The binder covers a largely nonpolar surface on a tetratricopeptide repeat protein from Streptomyces. Leucine, valine and isoleucine side chains from neighbouring helices form the middle of the patch, a proline-containing loop runs along one side, and glutamates sit at the rim. All the structures and binding effects described here are computed predictions, and none has been measured.

The target sequence is: MIAQLQGDYQQAEDRYRASLTILVELGDRAGIARSYGQLGVLHTQQQGPADGVPYTLQALALELEVGRPPATSLFWLSRQRALLGDDAFRSLLDEQLPGQVVASIMEVTQPQDEPPPDDQSAAP

The starting design, a 65-residue minibinder, is: QKLSVEEIKEKALEKYKKYKKILEAQGNNDKYEIAAKAFREVRKEQPGLSTFEIIEIQLFLLKNG

Predicted structure:
């Protein structure tokens, strides 16, 4: 049971990483952002929110750079924050980002106990 | 003189308010689209923003717009 579930997650991860390699070769930055977002979701579900945060952050950064809506990435950061608690979430961000960026992320994320009802909930 | 990030944030908020009015007149209240339009104009006026500055300014707009 557990080994079979881990095999299913590994197949999904392999698929996303293979897609990411192709998208990087093509220069498709919107596609790259979607792949990072999908990896963030996968790792949050498979290994826990701490492992998903770095991927979701990469998706957010690319979305903002290319001018795509960041709603899905912000939703997942907020969910990861809710699962981790504020202190652990902030500590993870502090490991990867300057303090001013961390503060900005903390201001726009909220711990959520429920799925967002009305944002862009369609998958990337 | 080069603008500070705080000065850029103030100008970005002015652009946000402009596009909010325009888009609301069209029946569109999507804060993400309003912020994206505002930031596109900010980038034209302030080229060379770093990745961290891009993130900081856009998240500021989503928080304060």
């Amino acid at each position: 049971m557990i080994a079979q579930l881990q095999g299913d997650y590994q197949q999904a991860e392999d698929r996303y990483r293979a897609s990411l390699t192709i998208l990087v070769e093509l220069g498709d930055r919107a596609g790259i952002a979607r792949s990072y977002g999908q990896l963030g979701v996968l790792h949050t579900q498979q290994q826990g929110p701490a492992d998903g945060v770095p991927y979701t952050l990469q998706a957010l950064a690319l979305e903002l750079e290319v001018g795509r809506p960041p709603a899905t990435s912000l939703f997942w950061l907020s969910r990861q924050r809710a699962l981790l608690g504020d202190d652990a979430f902030r500590s993870l961000l502090d490991e990867q980002l300057p303090g001013q960026v961390v503060a900005s992320i903390m201001e726009v994320t909220q711990p959520q106990d429920e799925p967002p009802p009305d944002d862009q909930s369609a998958a990337p | 003189q080069k603008l500070s990030v705080e000065e850029i944030k103030e100008k970005a908020l002015e652009k946000y308010k402009k596009y909010k009015k325009i888009l609301e007149a069209q029946g569109n209240n999507d804060k993400y689209e309003i912020a994206a339009k505002a930031f596109r104009e900010v980038r034209k006026e302030q080229p060379g923003l770093s990745t961290f500055e891009i993130i900081e300014i856009q998240l500021f707009l989503l928080k304060n717009g």

The binder's third helix supplies most of the starting interface, laying Phe52, Ile54, Ile55, Gln58, Leu59 and Lys63 against the target. From its second helix, Tyr32 reaches the target's loop and Arg43 forms a hydrogen bond to the backbone of target Glu65. Each step makes a swap in the reference, meaning the best design so far, and is judged against it.

## Step 1: Leu59Lys

Binder Leu59, on the third helix, sits among the target's Leu64, Ser104, Ile105 and Val108. Swapping it for lysine is expected to reduce affinity greatly, and the starting design remains the reference. The variant cannot be placed reliably on the target, so there are no new contacts to interpret. The likely problem is the cost of burying a charged amine among mostly nonpolar side chains.

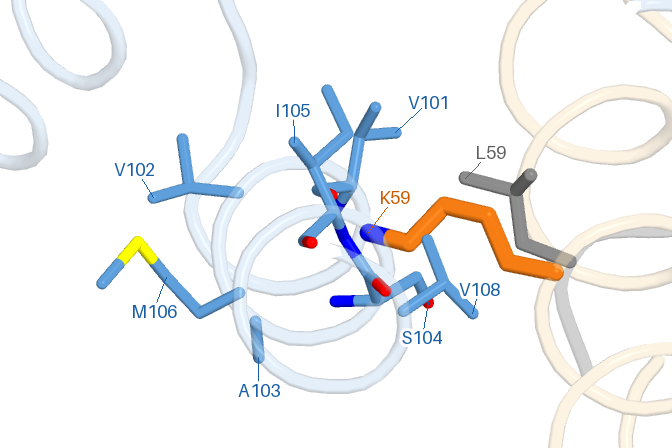
Leu59Lys is overlaid on the earlier design's pose, with the old side chain in gray, the new one in orange, and target residues including Ser104, Ile105 and Val108 in blue. These views use one predicted model apiece and draw its polar contacts as dashes; the discussion ignores those that don't recur across predictions.

## Step 2: Lys63Arg

Near the end of the same helix, binder Lys63 lies against target Glu107, and a swap to arginine keeps its positive charge. Predicted binding is sharply reduced, so lysine stays. No dependable binding arrangement emerges for this variant. Charge alone is apparently not enough here, and the broad guanidinium group may fit less well than an amine, though there are no contacts to confirm that.

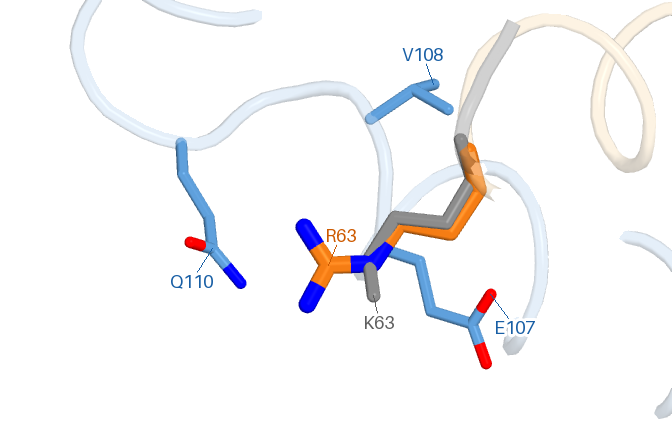
Lys63Arg is shown with target Glu107, Val108 and Gln110.

## Step 3: Ala36Pro

Ala36, on the binder's second helix, only grazes Gly67 in the target's loop. With proline in its place, predicted binding is reduced and the swap is dropped. Proline makes the same faint contact with Gly67, so the interface itself offers no explanation. The cost probably arises within the binder, since proline lacks the backbone NH used in helical hydrogen bonding and tends to distort a helix.

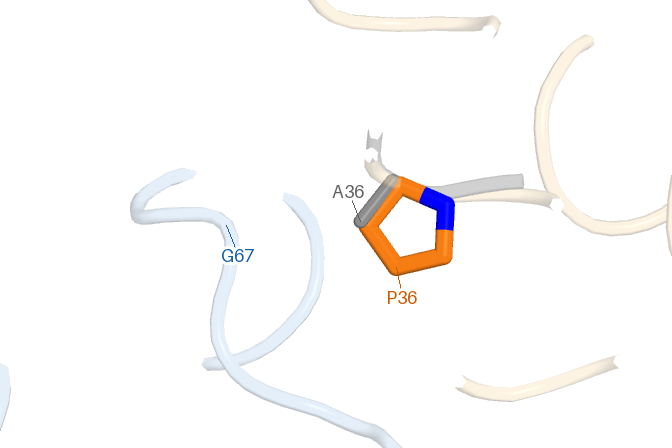
Ala36Pro is shown beside target Gly67.

## Step 4: Lys63Leu

This swap replaces binder Lys63, the neighbour of target Glu107, with an uncharged leucine. It is expected to reduce affinity and is not kept. Leucine touches the target's Ser104 and Val108 as well as Glu107, but the binder shifts, separating its Phe52 from target Val101 and its Leu59 from target Val108. The local gain seems not to repay the disturbed packing and the loss of a positive charge beside a glutamate.

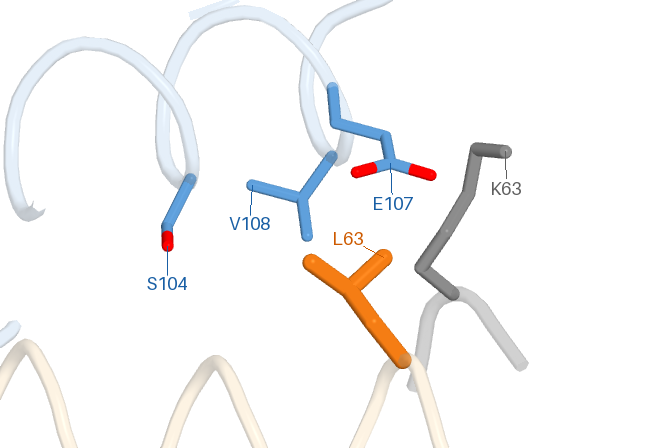
Lys63Leu is shown with target Ser104, Glu107 and Val108.

## Step 5: Glu56Ser

Binder Glu56, on the third helix, brushes the target's Gln100 and Ser104. Shortening it to serine reduces predicted binding, and the reference stands.

Serine makes only a glancing contact with target Val101, and the binder settles differently. Its Arg43 and Lys63 gain salt bridges to target Glu65 and Glu107, respectively, while its Tyr32 trades target Ala71 for Arg68. Arg43 also loses its hydrogen bond to the Glu65 backbone, and binder Ile54 leaves target Leu64. A small polar residue may give this part of the helix too little support, and the new salt bridges do not appear to compensate.

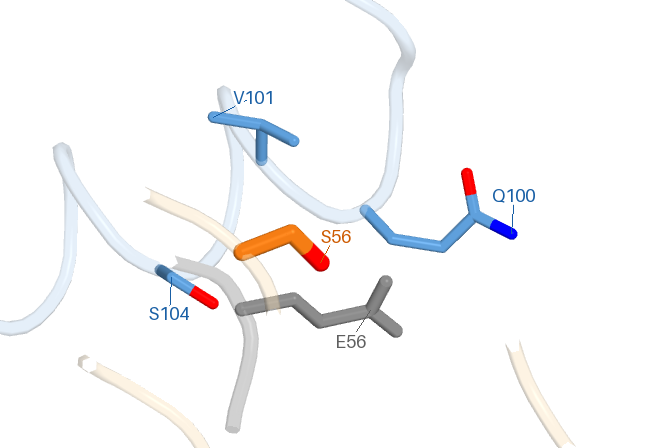
Glu56Ser is shown with target Gln100, Val101 and Ser104.

## Step 6: Glu56Asp

Aspartate keeps the charge of binder Glu56, near target Gln100 and Ser104, on a side chain one methylene shorter. Predicted binding is greatly reduced, and the swap is discarded. Asp56 just reaches target Val101, and the binder again moves. Its Arg43 comes to rest against target Glu65, but its Tyr32, Phe52 and Leu59 lose the target's Ala71, Val101 and Leu64, respectively. Taken with serine, this suggests that short polar side chains suit the site poorly, especially when they hold a charge close to the nonpolar Val101.

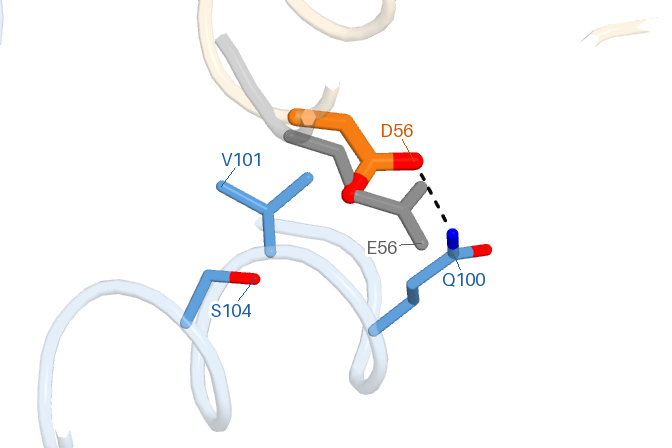
Glu56Asp is shown near target Gln100, Val101 and Ser104.

## Step 7: Tyr32His

On the binder's second helix, Tyr32 rests against Pro70 and Ala71 of the target. A swap to histidine is expected to reduce affinity, so tyrosine is retained. Histidine keeps both partners and adds target Pro69, which means that lost contacts do not account for the result. Aromatic rings often stack well on proline, and the smaller, more polar imidazole may simply do this less effectively.

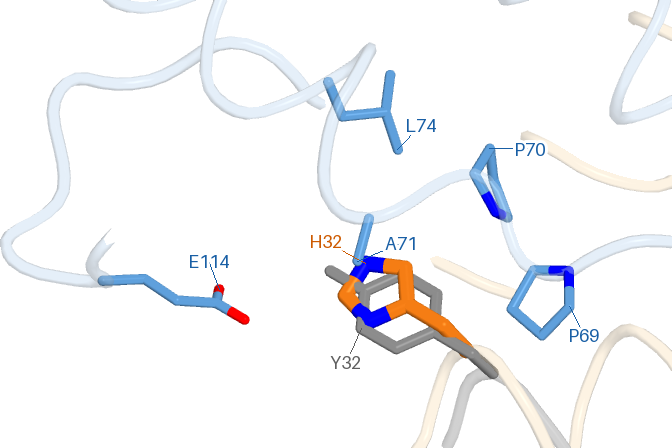
Tyr32His is shown with target residues including Pro69, Pro70 and Ala71.

## Step 8: Phe52Trp

Binder Phe52, early in the third helix, lies on the target's Pro98 and Val101. When it is enlarged to tryptophan, predicted binding is strongly reduced, and the reference is again left as it is. The indole keeps target Pro98 and reaches Leu97 but gives up Val101. The larger ring probably cannot sit where the phenyl ring does and is pushed toward the edge of the patch.

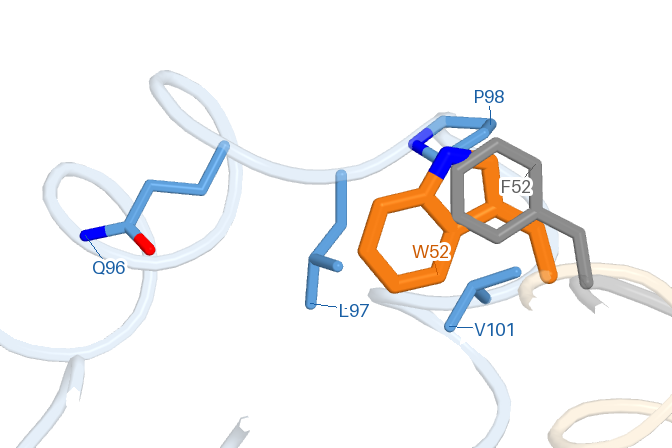
Phe52Trp is shown with target Gln96, Leu97, Pro98 and Val101.

## Step 9: Ala36Ile

Binder Ala36, with its faint contact to target Gly67, now becomes isoleucine. The swap is expected to enhance affinity greatly, and this variant becomes the reference. Ile36 lies along Gly67, Arg68 and Pro69 of the target's loop. It plausibly fills a gap that alanine's methyl group leaves open, burying more surface while keeping the backbone NH that proline lacks.

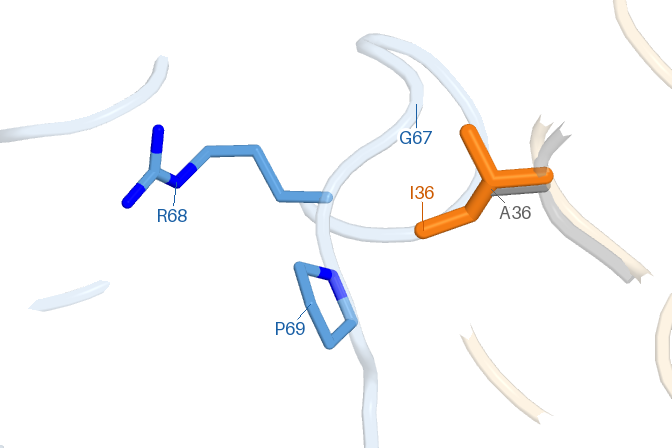
Ala36Ile is shown with target Gly67, Arg68 and Pro69.

## Step 10: Lys63Leu

With Ile36 in place, binder Lys63 still lies against target Glu107 and is again swapped for leucine. Predicted binding is reduced relative to the new reference, so lysine remains. Leucine contacts target Glu107 and Val108, while binder Leu59 loses target Leu64. In both backgrounds, then, this swap removes a complementary charge and disturbs Leu59, and either effect could contribute to the loss.

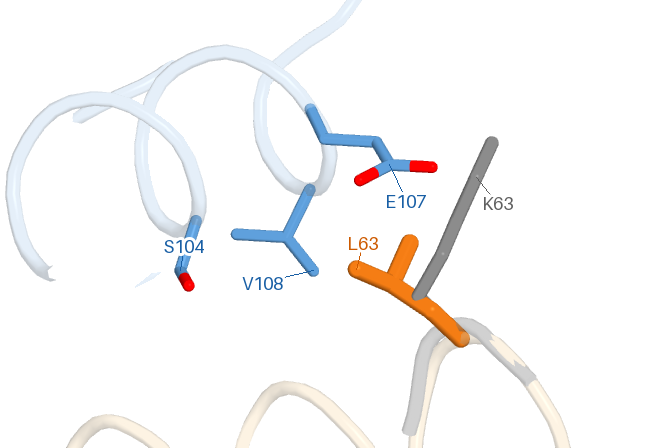
Lys63Leu is shown alongside target Ser104, Glu107 and Val108.

## Step 11: Leu59Val

In the current reference, binder Leu59 is surrounded by the target's Leu64, Leu74, Ser104, Ile105 and Val108. Valine keeps the position nonpolar but is shorter and branches closer to the backbone. The result is a large reduction in predicted binding, and the swap is rejected. As with lysine here, the placement of the binder becomes uncertain. The pocket seems to need leucine's length and shape as well as its hydrophobicity.

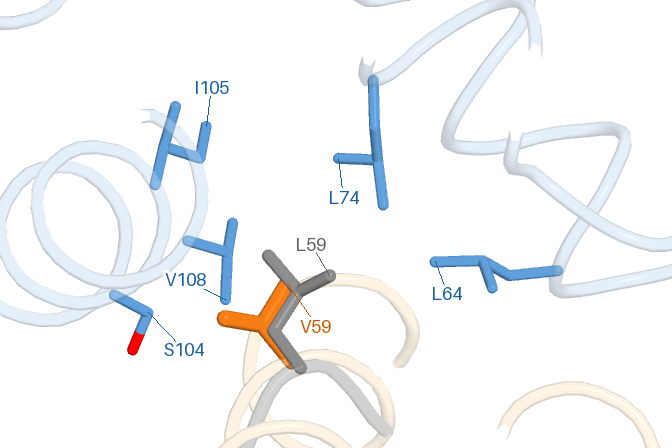
Leu59Val is shown with target Leu64, Leu74, Ser104, Ile105 and Val108.

## Step 12: Ile36Tyr

Binder Ile36, which runs along target Gly67, Arg68 and Pro69, is exchanged for tyrosine. This is expected to reduce affinity, and isoleucine is carried forward. Tyrosine contacts the target's Val66 and Gly67, leaving Arg68 and Pro69. Binder Tyr32 picks up target Pro69, but binder Ile54 loses target Leu64. A long, flat ring likely follows this loop less closely than a compact aliphatic side chain does.

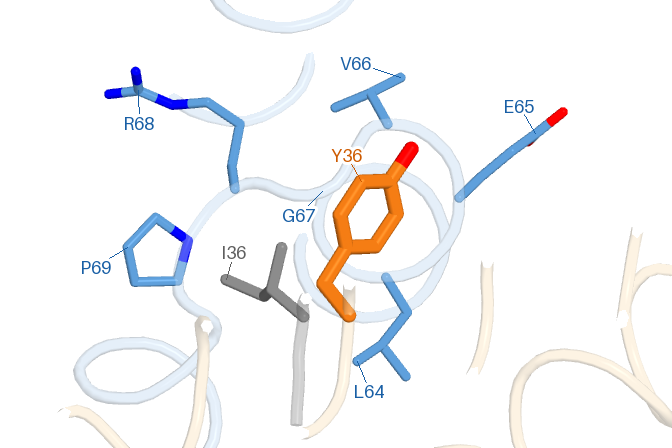
Ile36Tyr is shown with the target stretch from Leu64 to Pro69.

## Step 13: Glu56Ile

Binder Glu56, still only skimming target Gln100 and Ser104, is swapped for isoleucine. Predicted binding is improved, and the design carrying Ala36Ile/Glu56Ile becomes the reference. Ile56 sits firmly against the target's Gln100 and Val101, whereas serine and aspartate hardly reach Val101. Together, these variants suggest that the position benefits from nonpolar bulk, which glutamate's methylenes may partly supply and isoleucine supplies more fully.

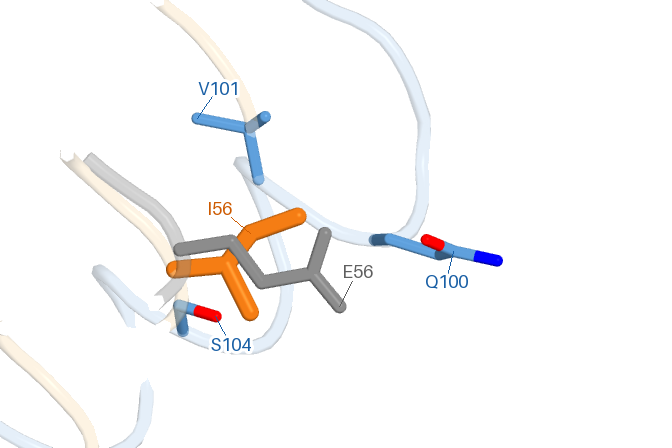
Glu56Ile is shown with target Gln100, Val101 and Ser104.

## Step 14: Tyr32Ala

Alanine at binder position 32 removes the ring that lies against target Pro70 and Ala71. The swap is expected to reduce affinity and is set aside. Ala32 makes no lasting contact with the target. Read with the histidine variant, this suggests that tyrosine's broad ring contributes by covering the end of the target's loop.

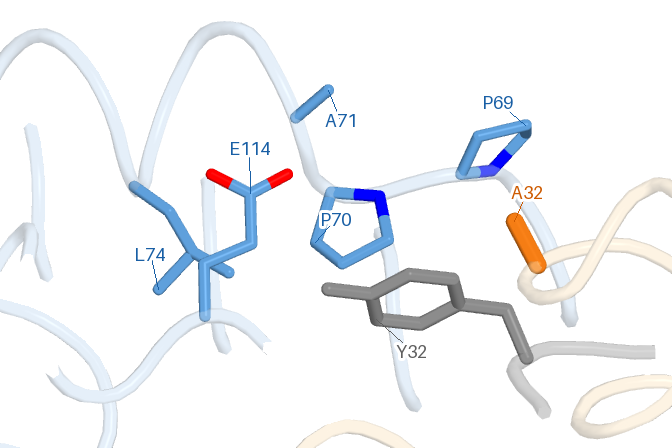
Tyr32Ala is shown with target residues including Pro69, Pro70 and Ala71.

## Step 15: Asp30Asn

Asp30 sits in a binder loop and has no consistent partner on the target. Swapping it for its neutral counterpart, asparagine, leaves predicted binding essentially unchanged, and the reference keeps aspartate. Asn30 does not engage the target either, so the charge here probably matters little to the interface.

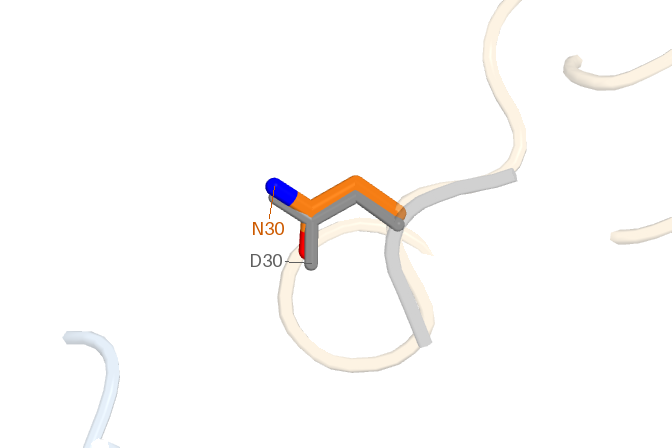
Asp30Asn is shown with no target residue near enough to draw.

## Step 16: Glu33Tyr

Binder Glu33 follows Tyr32 on the second helix but makes no persistent contact with the target. With tyrosine in its place, predicted binding is about the same, and the swap is not adopted. The new ring also finds no regular partner, presumably because this position points away from the target's surface.

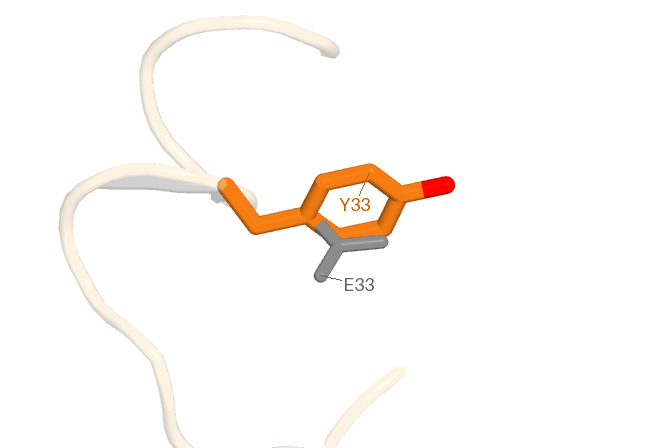
Glu33Tyr is shown without target residues, as none lies close enough.

## The final design

The best design of the run carries Ala36Ile/Glu56Ile, and its sequence is: QKLSVEEIKEKALEKYKKYKKILEAQGNNDKYEIAIKAFREVRKEQPGLSTFEIIIIQLFLLKNG

Its predicted binding is greatly improved over the start, and its interface is modelled with confidence. Both retained swaps put isoleucine where the original side chain only just reaches the target.

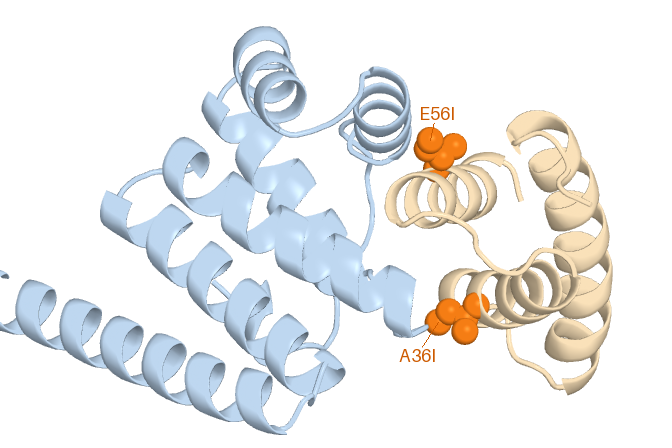
The whole final complex is shown with the target in pale blue, the binder in pale orange, and the Ala36Ile/Glu56Ile side chains as orange spheres.

## What this target wants from a binder

The predictions favor a closely fitted nonpolar centre on the binder's third helix. Leucine is preferred at position 59, in the pocket formed by the target's Leu64, Leu74, Ser104, Ile105 and Val108. Phenylalanine at 52 and isoleucine at 56 cover target Val101 and its neighbours. On the second helix, the predictions favor isoleucine at 36, along target Gly67 to Pro69, and tyrosine at 32, against target Pro70 and Ala71. At the rim, they prefer lysine at 63 beside target Glu107.

Binder Ile54, Ile55 and Gln58 gather around target Leu64, with Gln58 hydrogen-bonding to its backbone, while binder Arg43 makes both a backbone hydrogen bond and a salt bridge with target Glu65. These positions are part of the modelled interface, but no swap tests them.

The predictions argue against lysine or a shorter side chain at binder position 59, short polar residues at 56, a larger ring at 52, proline or tyrosine at 36, smaller residues at 32, and arginine or leucine at 63. Even chemically conservative swaps can be costly in predicted affinity, while those at 30 and 33, off the interface, make little difference. The favored approach is to preserve the side chains that already fit and add compact nonpolar bulk where the binder falls just short of the target.